Biochemist: An arginine at the edge of this site offers a positive charge beside a largely hydrophobic surface. The target is a bacterial ABM domain-containing protein, and the binder is a nanobody.

Target: MENETKYIISGEFKVKAEYRQTLIEMSLKLIPLSMQEAGCISYSFLEDKAREGHFLFFERWRSRKDIALHFDKPYFMSFANEFPNMIEGDATIEIHQITTTETV

Starting nanobody: QVKLEESGGGLVQAGGSLRLSCAASERPKSFLNTAWFRQAPGAEREFVAVISGKDGSTYYADSVKGRFTISRDNAKVTVYLQMNNLKREDTAVYFCAVGFGIDKEFPRSGFFYWGQGTQVTVSS

Predicted complex (target, then binder):
Amino acid sequence: MENETKYIISGEFKVKAEYRQTLIEMSLKLIPLSMQEAGCISYSFLEDKAREGHFLFFERWRSRKDIALHFDKPYFMSFANEFPNMIEGDATIEIHQITTTETV
Amino acid sequence: QVKLEESGGGLVQAGGSLRLSCAASERPKSFLNTAWFRQAPGAEREFVAVISGKDGSTYYADSVKGRFTISRDNAKVTVYLQMNNLKREDTAVYFCAVGFGIDKEFPRSGFFYWGQGTQVTVSS
Repeated sequence: MENETKYIISGEFKVKAEYRQTLIEMSLKLIPLSMQEAGCISYSFLEDKAREGHFLFFERWRSRKDIALHFDKPYFMSFANEFPNMIEGDATIEIHQITTTETV
Repeated sequence: QVKLEESGGGLVQAGGSLRLSCAASERPKSFLNTAWFRQAPGAEREFVAVISGKDGSTYYADSVKGRFTISRDNAKVTVYLQMNNLKREDTAVYFCAVGFGIDKEFPRSGFFYWGQGTQVTVSS
């Protein structure tokens, strides 16, 4: 039960062209630190190949408390402080609570 | 970088009213939310109210619901907290914060920009 994914975070955004390399570098540092958190099941950073500069963070978490702990980590707060300045327009950030999972 | 400055605090008698302002140095992105928190001496910082940047929806702590109203100006640069029917237990330093957060169980989580605070003192 406690090893099950109960929450998914998705964060979609478009990077400003001049911040592309900086955002990628910061995100690549964020991933291994986040994966060391006991509540983190997976932490993916993806670029949409059909739409250059459009990115997705896709994350799987054990509990809402674990997400709250993640948001309080200094390395996450440092990233979050810079993130709005590096993107065009708004990000879409959603936290989905999982009720049922089927493996196919 | 968004910088936040609170104002409007002061000394007020119980039953009175105050209006706090949180001025942002620039308009926060619409996906970010703005909240008020407060901290009494020796206590943990507690959630008061939040307004969604996206749709303007609001949520309040039970202790202030019906007495406090969070709102924002048309330019979305200033967020207000109207505090009516003030009680002695409302005495605290009030902080404005901006971030991704709103979770009823973990209300402080996800707020990354914080102001310096403004003192509200409610006397009998």

How do they meet?

Structural biologist: Every structure and outcome here is computed, and none comes from a binding measurement. Numbering runs sequentially along each chain, without an antibody scheme. That arginine, the target's Arg64, forms a salt bridge with Asp103 in the binder's CDR3 loop. The same loop lays Phe100, Phe106, Phe112 and Tyr113 along the target's helices, while Phe31 of CDR1 nestles among target residues including Phe83, Ile87 and Ile93. Each design is built on the best so far, which we call the reference, and compared with it.

Biochemist: What does Gly110Ser/Phe111Asp do?

Structural biologist: It is predicted to bind far worse. Both CDR3 positions only graze the target beforehand. Ser110 adds no firm contact, and Asp111 loses a light touch on the target's Met77. A charge may be unwelcome beside that greasy side chain, though either swap could be responsible.

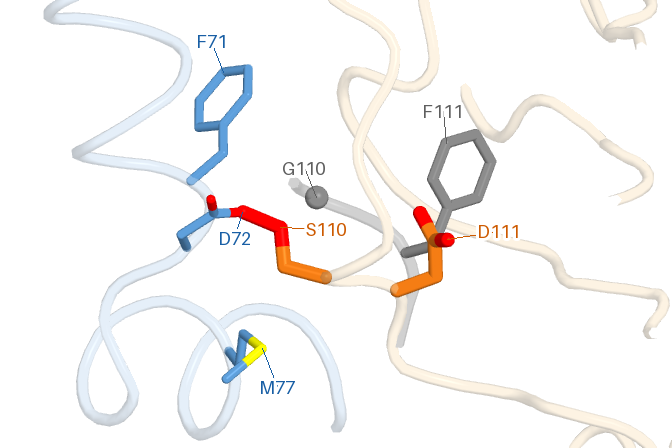
Gly110Ser/Phe111Asp near target Phe71, Asp72 and Met77, with old side chains gray, new ones orange and target residues blue. Here and below, any dashes link polar atoms that lie close in one sampled model; the discussion ignores those that don't recur across predictions.

Biochemist: And Phe111Tyr/Tyr113Trp?

Structural biologist: That is a predicted gain, and it becomes the reference. Trp113 keeps the hydrogen bond to the backbone of target Asn81, adds one to its side chain and rests against target Pro84. Tyr111 still just brushes Met77. The broad indole, which suits a proline ring and can donate a hydrogen bond, is a plausible cause, but the swaps are not separated.

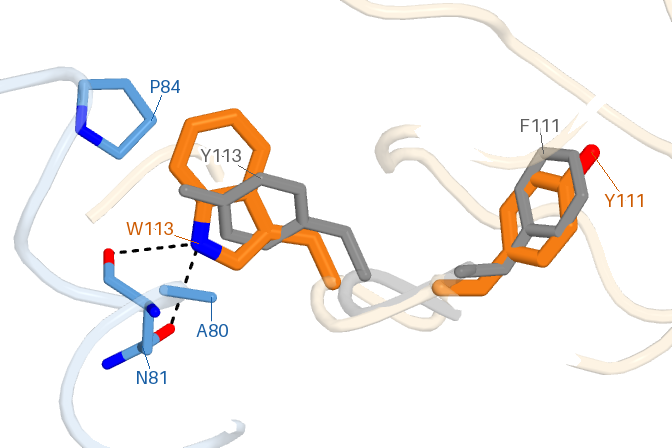
Phe111Tyr/Tyr113Trp with target Ala80, Asn81 and Pro84.

Biochemist: How about Phe106Trp/Phe112Thr?

Structural biologist: It underperforms in silico. Phe112 lies across the target's Met77, Ala80, Asn81 and Pro84, a surface that small, polar threonine hardly reaches. Trp106 holds on to target Lys65 and Ala68 but leaves Arg64. Lost packing at either position could explain it.

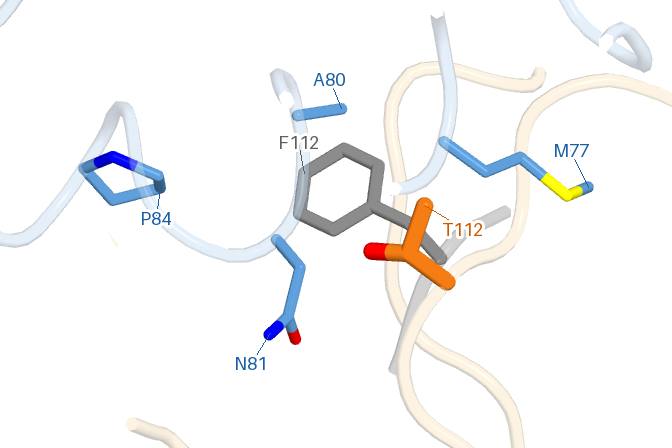
Phe112Thr with target Met77, Ala80, Asn81 and Pro84.

Biochemist: What comes of Gly101Leu/Phe106Tyr?

Structural biologist: The modelled interaction gets stronger, so both swaps are carried forward. Leu101 in CDR3 reaches the target's Phe71, where glycine makes no lasting contact. Tyr106 covers target Arg64, Lys65 and Ala68 just as phenylalanine does. Leucine may help by burying the Phe71 ring, and a hydroxyl may suit the charged surroundings of 106.

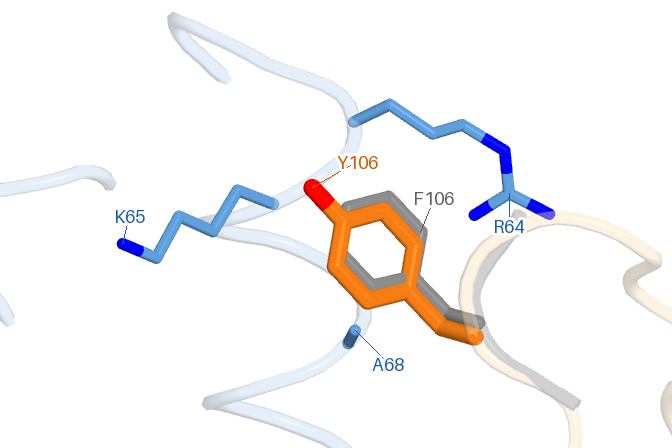
Phe106Tyr with target Arg64, Lys65 and Ala68.

Biochemist: And Leu101Gly/Tyr106Asp?

Structural biologist: A large predicted loss. Glycine gives up target Phe71, and Asp106 retains only Ala68. An acid might look attractive near the target's Arg64 and Lys65, but it forms no salt bridge. Their long aliphatic stems seem better served by a ring.

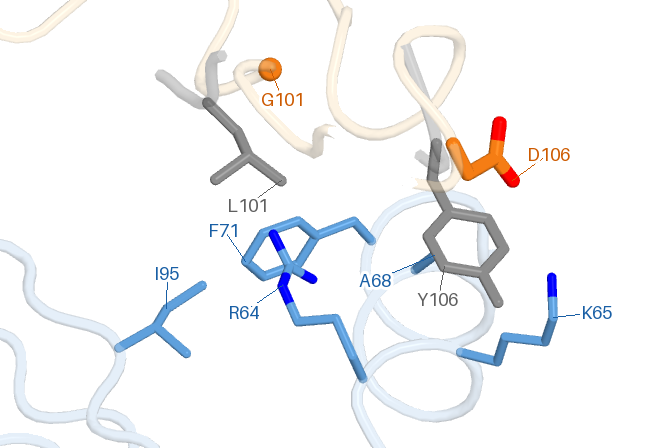
Leu101Gly/Tyr106Asp with target Arg64, Lys65, Ala68 and Phe71.

Biochemist: What about Glu26Phe/Phe112Leu?

Structural biologist: It is inferior by the score. In CDR1, Glu26 skims the target's Asn85, while Phe26 finds no steady partner. Leu112 touches target Met77 and Ala80 but misses Pro84, and neighbouring Trp113 loses its bond to the Asn81 backbone. Hydrophobicity alone may not be enough at 112.

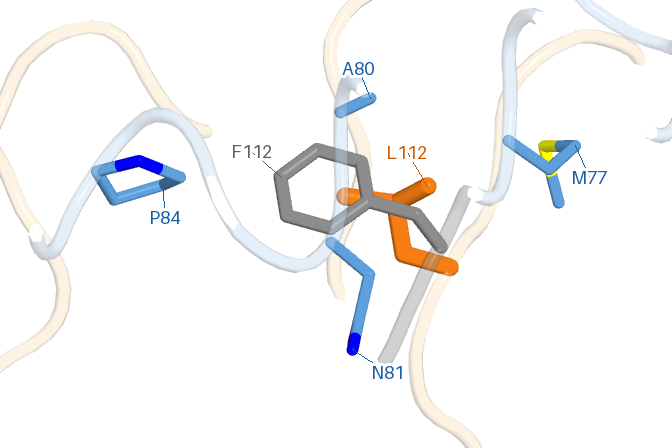
Phe112Leu with target Met77, Ala80, Asn81 and Pro84.

Biochemist: How does Gly110Phe/Tyr111Trp fare?

Structural biologist: It is predicted to bind worse. Phe110 settles against the target's Ile67 and Phe71, but the binder's Leu101 loses Phe71, so the new ring may simply displace an existing contact. Trp111 stays at the fringe of target Met77.

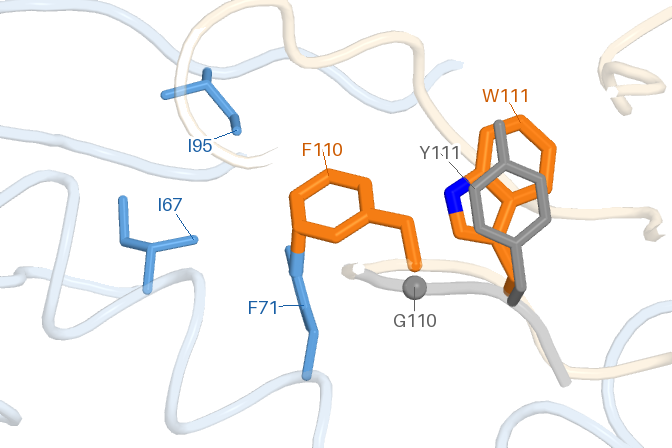
Gly110Phe/Tyr111Trp with target Ile67, Phe71 and Ile95.

Biochemist: And Ser109Thr/Gly110Asn?

Structural biologist: Predicted binding is essentially unchanged, and the reference stays. Thr109 keeps target Ala68 and adds Asp72, while Asn110 leans on Phe71. So 110 can accept a side chain, at least alongside this threonine, but the extra contacts bring no evident benefit.

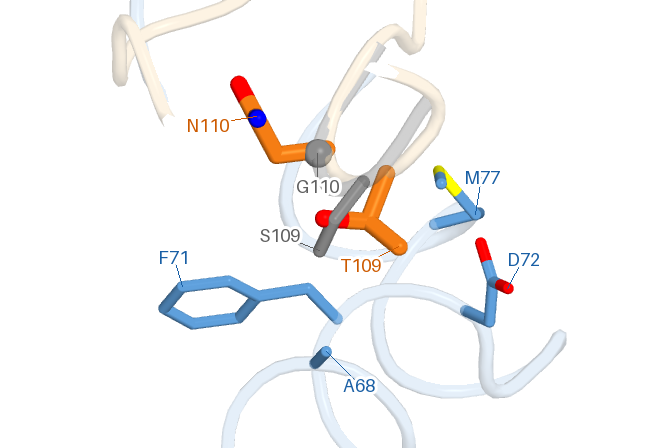
Ser109Thr/Gly110Asn with target Ala68, Phe71, Asp72 and Met77.

Biochemist: What does Ser30Thr/Leu32Met do in CDR1?

Structural biologist: The modelled interaction gets weaker. Thr30 preserves the backbone hydrogen bond to target Asp90, and Met32 meets Pro84 as leucine does, so their own contacts don't explain it. The binder does lose hydrogen bonds from the Phe31 backbone to Asp90 and from Gln1 to target Asn81, which hints at a subtle shift.

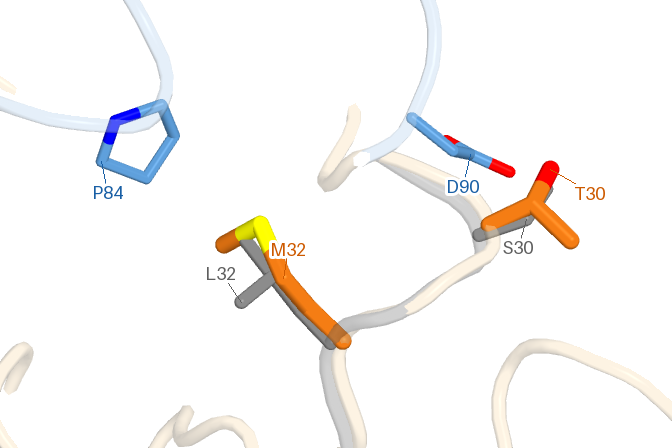
Ser30Thr/Leu32Met with target Pro84 and Asp90.

Biochemist: And Pro28Leu/Tyr111Trp?

Structural biologist: This design outperforms the reference in silico and replaces it. Direct contacts offer little explanation: position 28 in CDR1 has no stable partner before or after, and 111 still only grazes target Met77. Elsewhere, binder Phe31 regains Pro84, and the Gly110 backbone bonds to target Asp72. The effect may come through loop shape.

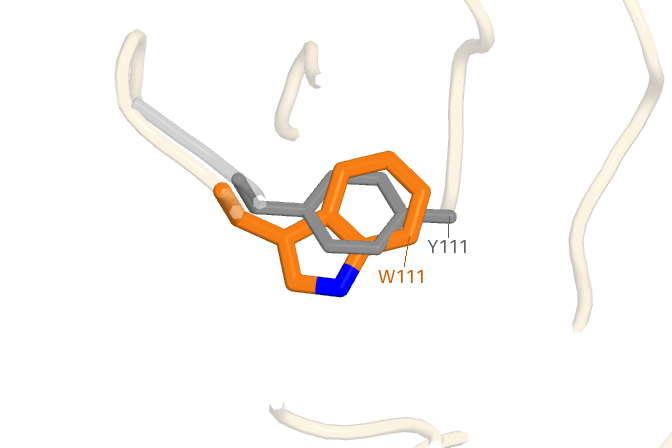
Tyr111Trp, with no target residue near enough to be drawn.

Biochemist: What happens with Leu32Phe/Leu101Ile?

Structural biologist: It is far inferior by the score. Phe32 stays on target Pro84, and Ile101 even adds Ile93 and Ile95 to its contact with Phe71. However, the binder's Lys29 loses its hydrogen bonds to the backbone of target Pro84 and Ile87. Extra packing apparently fails to make up for a disturbed CDR1.

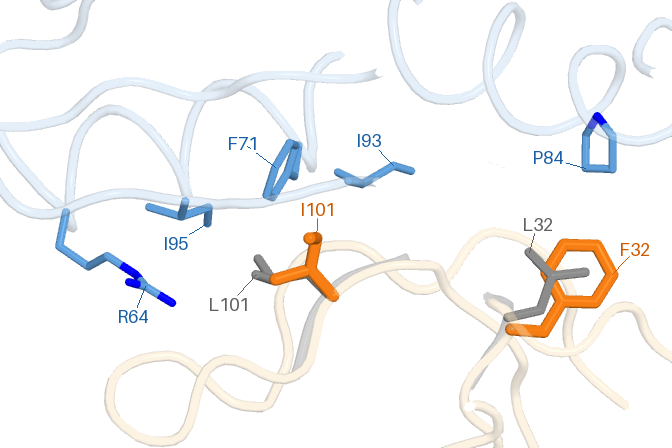
Leu32Phe/Leu101Ile with target Phe71, Pro84, Ile93 and Ile95.

Biochemist: How about Leu101Gly/Trp113Tyr?

Structural biologist: Restoring those starting residues is a predicted loss. Gly101 cannot reach target Phe71. Tyr113 keeps the bond to the backbone of target Asn81, but gives up the side-chain bond and the Pro84 contact. That agrees with the earlier gains without showing which position matters more.

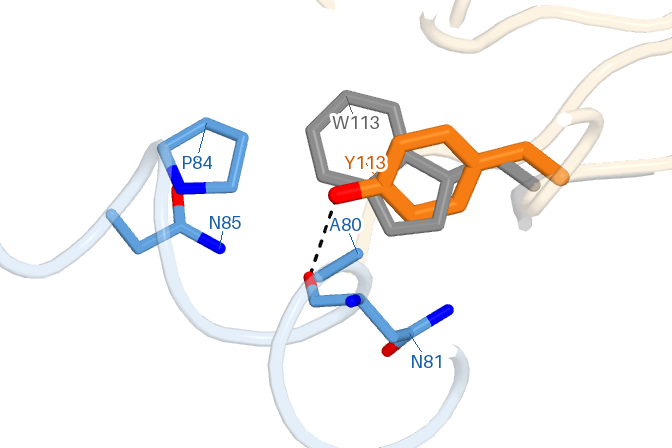
Trp113Tyr with target Ala80, Asn81, Pro84 and Asn85.

Biochemist: And Tyr106His/Gly110Ser?

Structural biologist: The modelled interaction gets much weaker. The smaller, more polar His106 leaves target Lys65 and scarcely meets Ala68. Ser110 trades the backbone bond to target Asp72 for packing and a hydrogen bond at Phe71. In CDR1, Lys29 loses its bond to target Pro84, and Phe31 its bond to Asp90, so the cost may be spread across both loops.

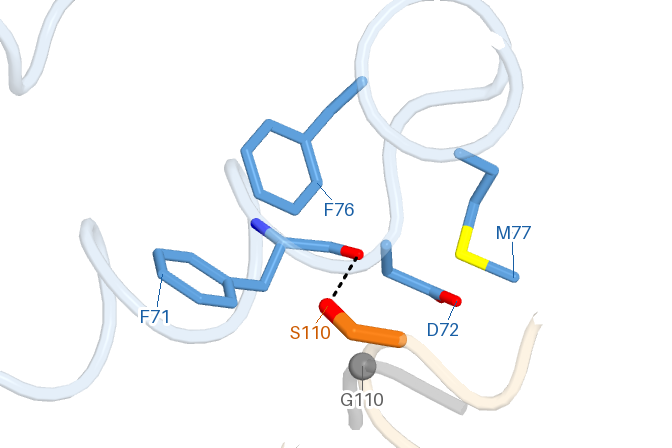
Gly110Ser with target Phe71, Asp72, Phe76 and Met77.

Biochemist: What of Asp103Glu/Gly110Leu?

Structural biologist: It is predicted to bind far worse. Glu103 maintains the salt bridge to target Arg64. Leu110 lies against target Phe71 and Phe76 but forfeits the Asp72 bond, and the same CDR1 bonds disappear. Bulk at 110 or the longer acid at 103 may change how the nanobody sits.

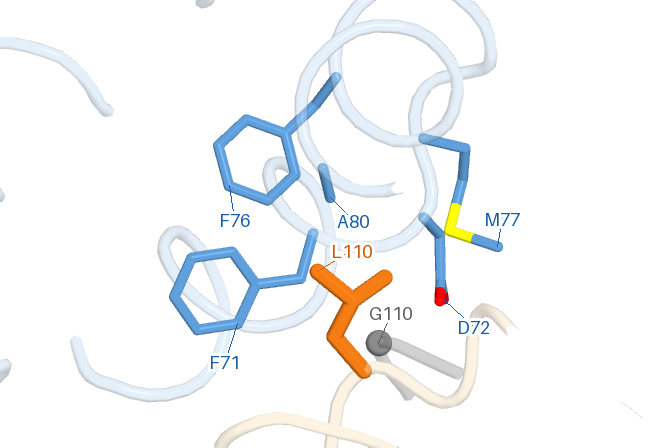
Gly110Leu with target Phe71, Asp72, Phe76 and Met77.

Biochemist: And Tyr106Val/Trp113Tyr?

Structural biologist: It underperforms by a wide margin in silico. Val106 reaches target Ala68 but not Lys65, and Tyr113 again lacks the contact with target Pro84 and the bond to the Asn81 side chain. Those CDR1 bonds go too. Shrinking both side chains probably leaves too little of the helical surface covered.

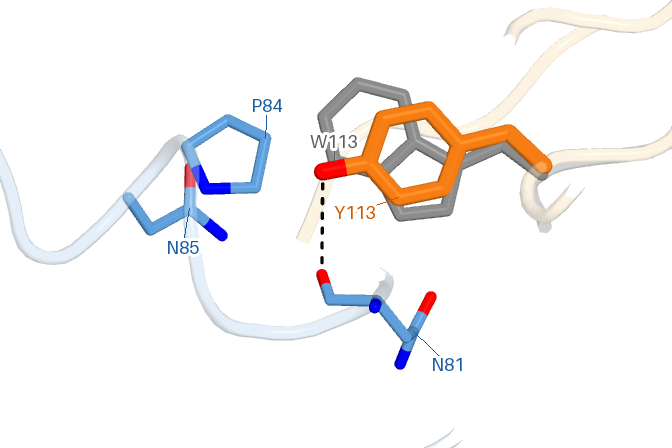
Trp113Tyr with target Asn81, Pro84 and Asn85.

Biochemist: What does Leu101Phe/Phe112Met give?

Structural biologist: A predicted loss. Phe101 spreads over the target's Phe71, Phe76 and Ile93, but Met112 holds only Ala80 and lets go of Pro84. Once more those CDR1 bonds are missing. A flexible chain may be a poor substitute for the ring at 112, or the larger 101 may shift the fit.

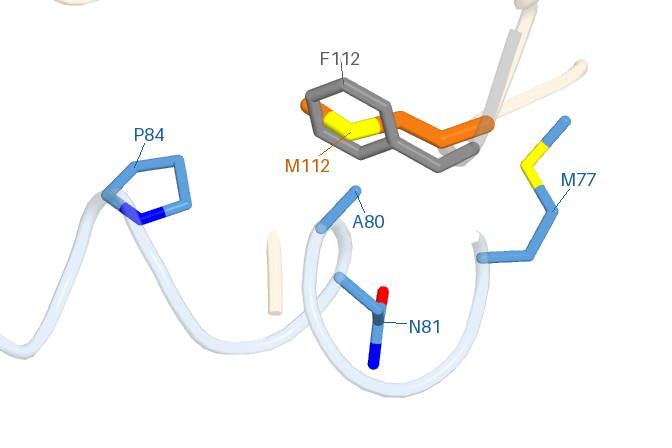
Phe112Met with target Met77, Ala80, Asn81 and Pro84.

Biochemist: Which design is best overall?

Structural biologist: The one carrying Pro28Leu/Gly101Leu/Phe106Tyr/Phe111Trp/Tyr113Trp. It is predicted to bind far better than the start, and its interface is modelled with confidence.

Final nanobody: QVKLEESGGGLVQAGGSLRLSCAASERLKSFLNTAWFRQAPGAEREFVAVISGKDGSTYYADSVKGRFTISRDNAKVTVYLQMNNLKREDTAVYFCAVGFLIDKEYPRSGWFWWGQGTQVTVSS

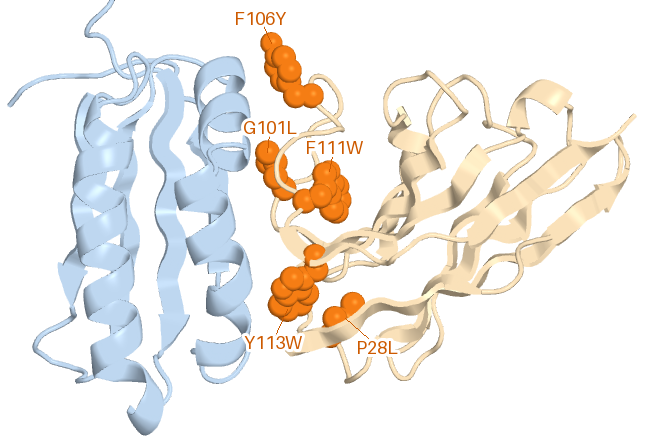
The whole final complex, with the target pale blue, the binder pale orange and side chains that differ from the start as orange spheres.

Biochemist: So what does this target want from a binder?

Structural biologist: The predictions favor hydrophobic and aromatic side chains along its helices, held in register by hydrogen bonds. In CDR3, that means leucine at 101 against target Phe71, tyrosine at 106 over Lys65 and Ala68, phenylalanine at 112 on Ala80 and Pro84, and tryptophan at 113 on Asn81 and Pro84. Because the swaps come in pairs, each preference is an inference.

The binder's Phe31 and Phe100 cover the hydrophobic patch around target Phe83 and Ile93, though neither is varied, and Asp103 pairs with target Arg64. In CDR1, Lys29 bonds to the target's backbone, while the backbones of Ser30 and Phe31 engage target Asp90. The favored designs also keep glycine at 110 and an aromatic residue at 111.

The predictions argue against small side chains at 106, losing the ring at 112, an acid at 111, and serine or bulky hydrophobic residues at 110. They also favor preserving the CDR1 hydrogen bonds over adding packing, since several designs that gain contacts while losing those bonds are predicted to bind worse.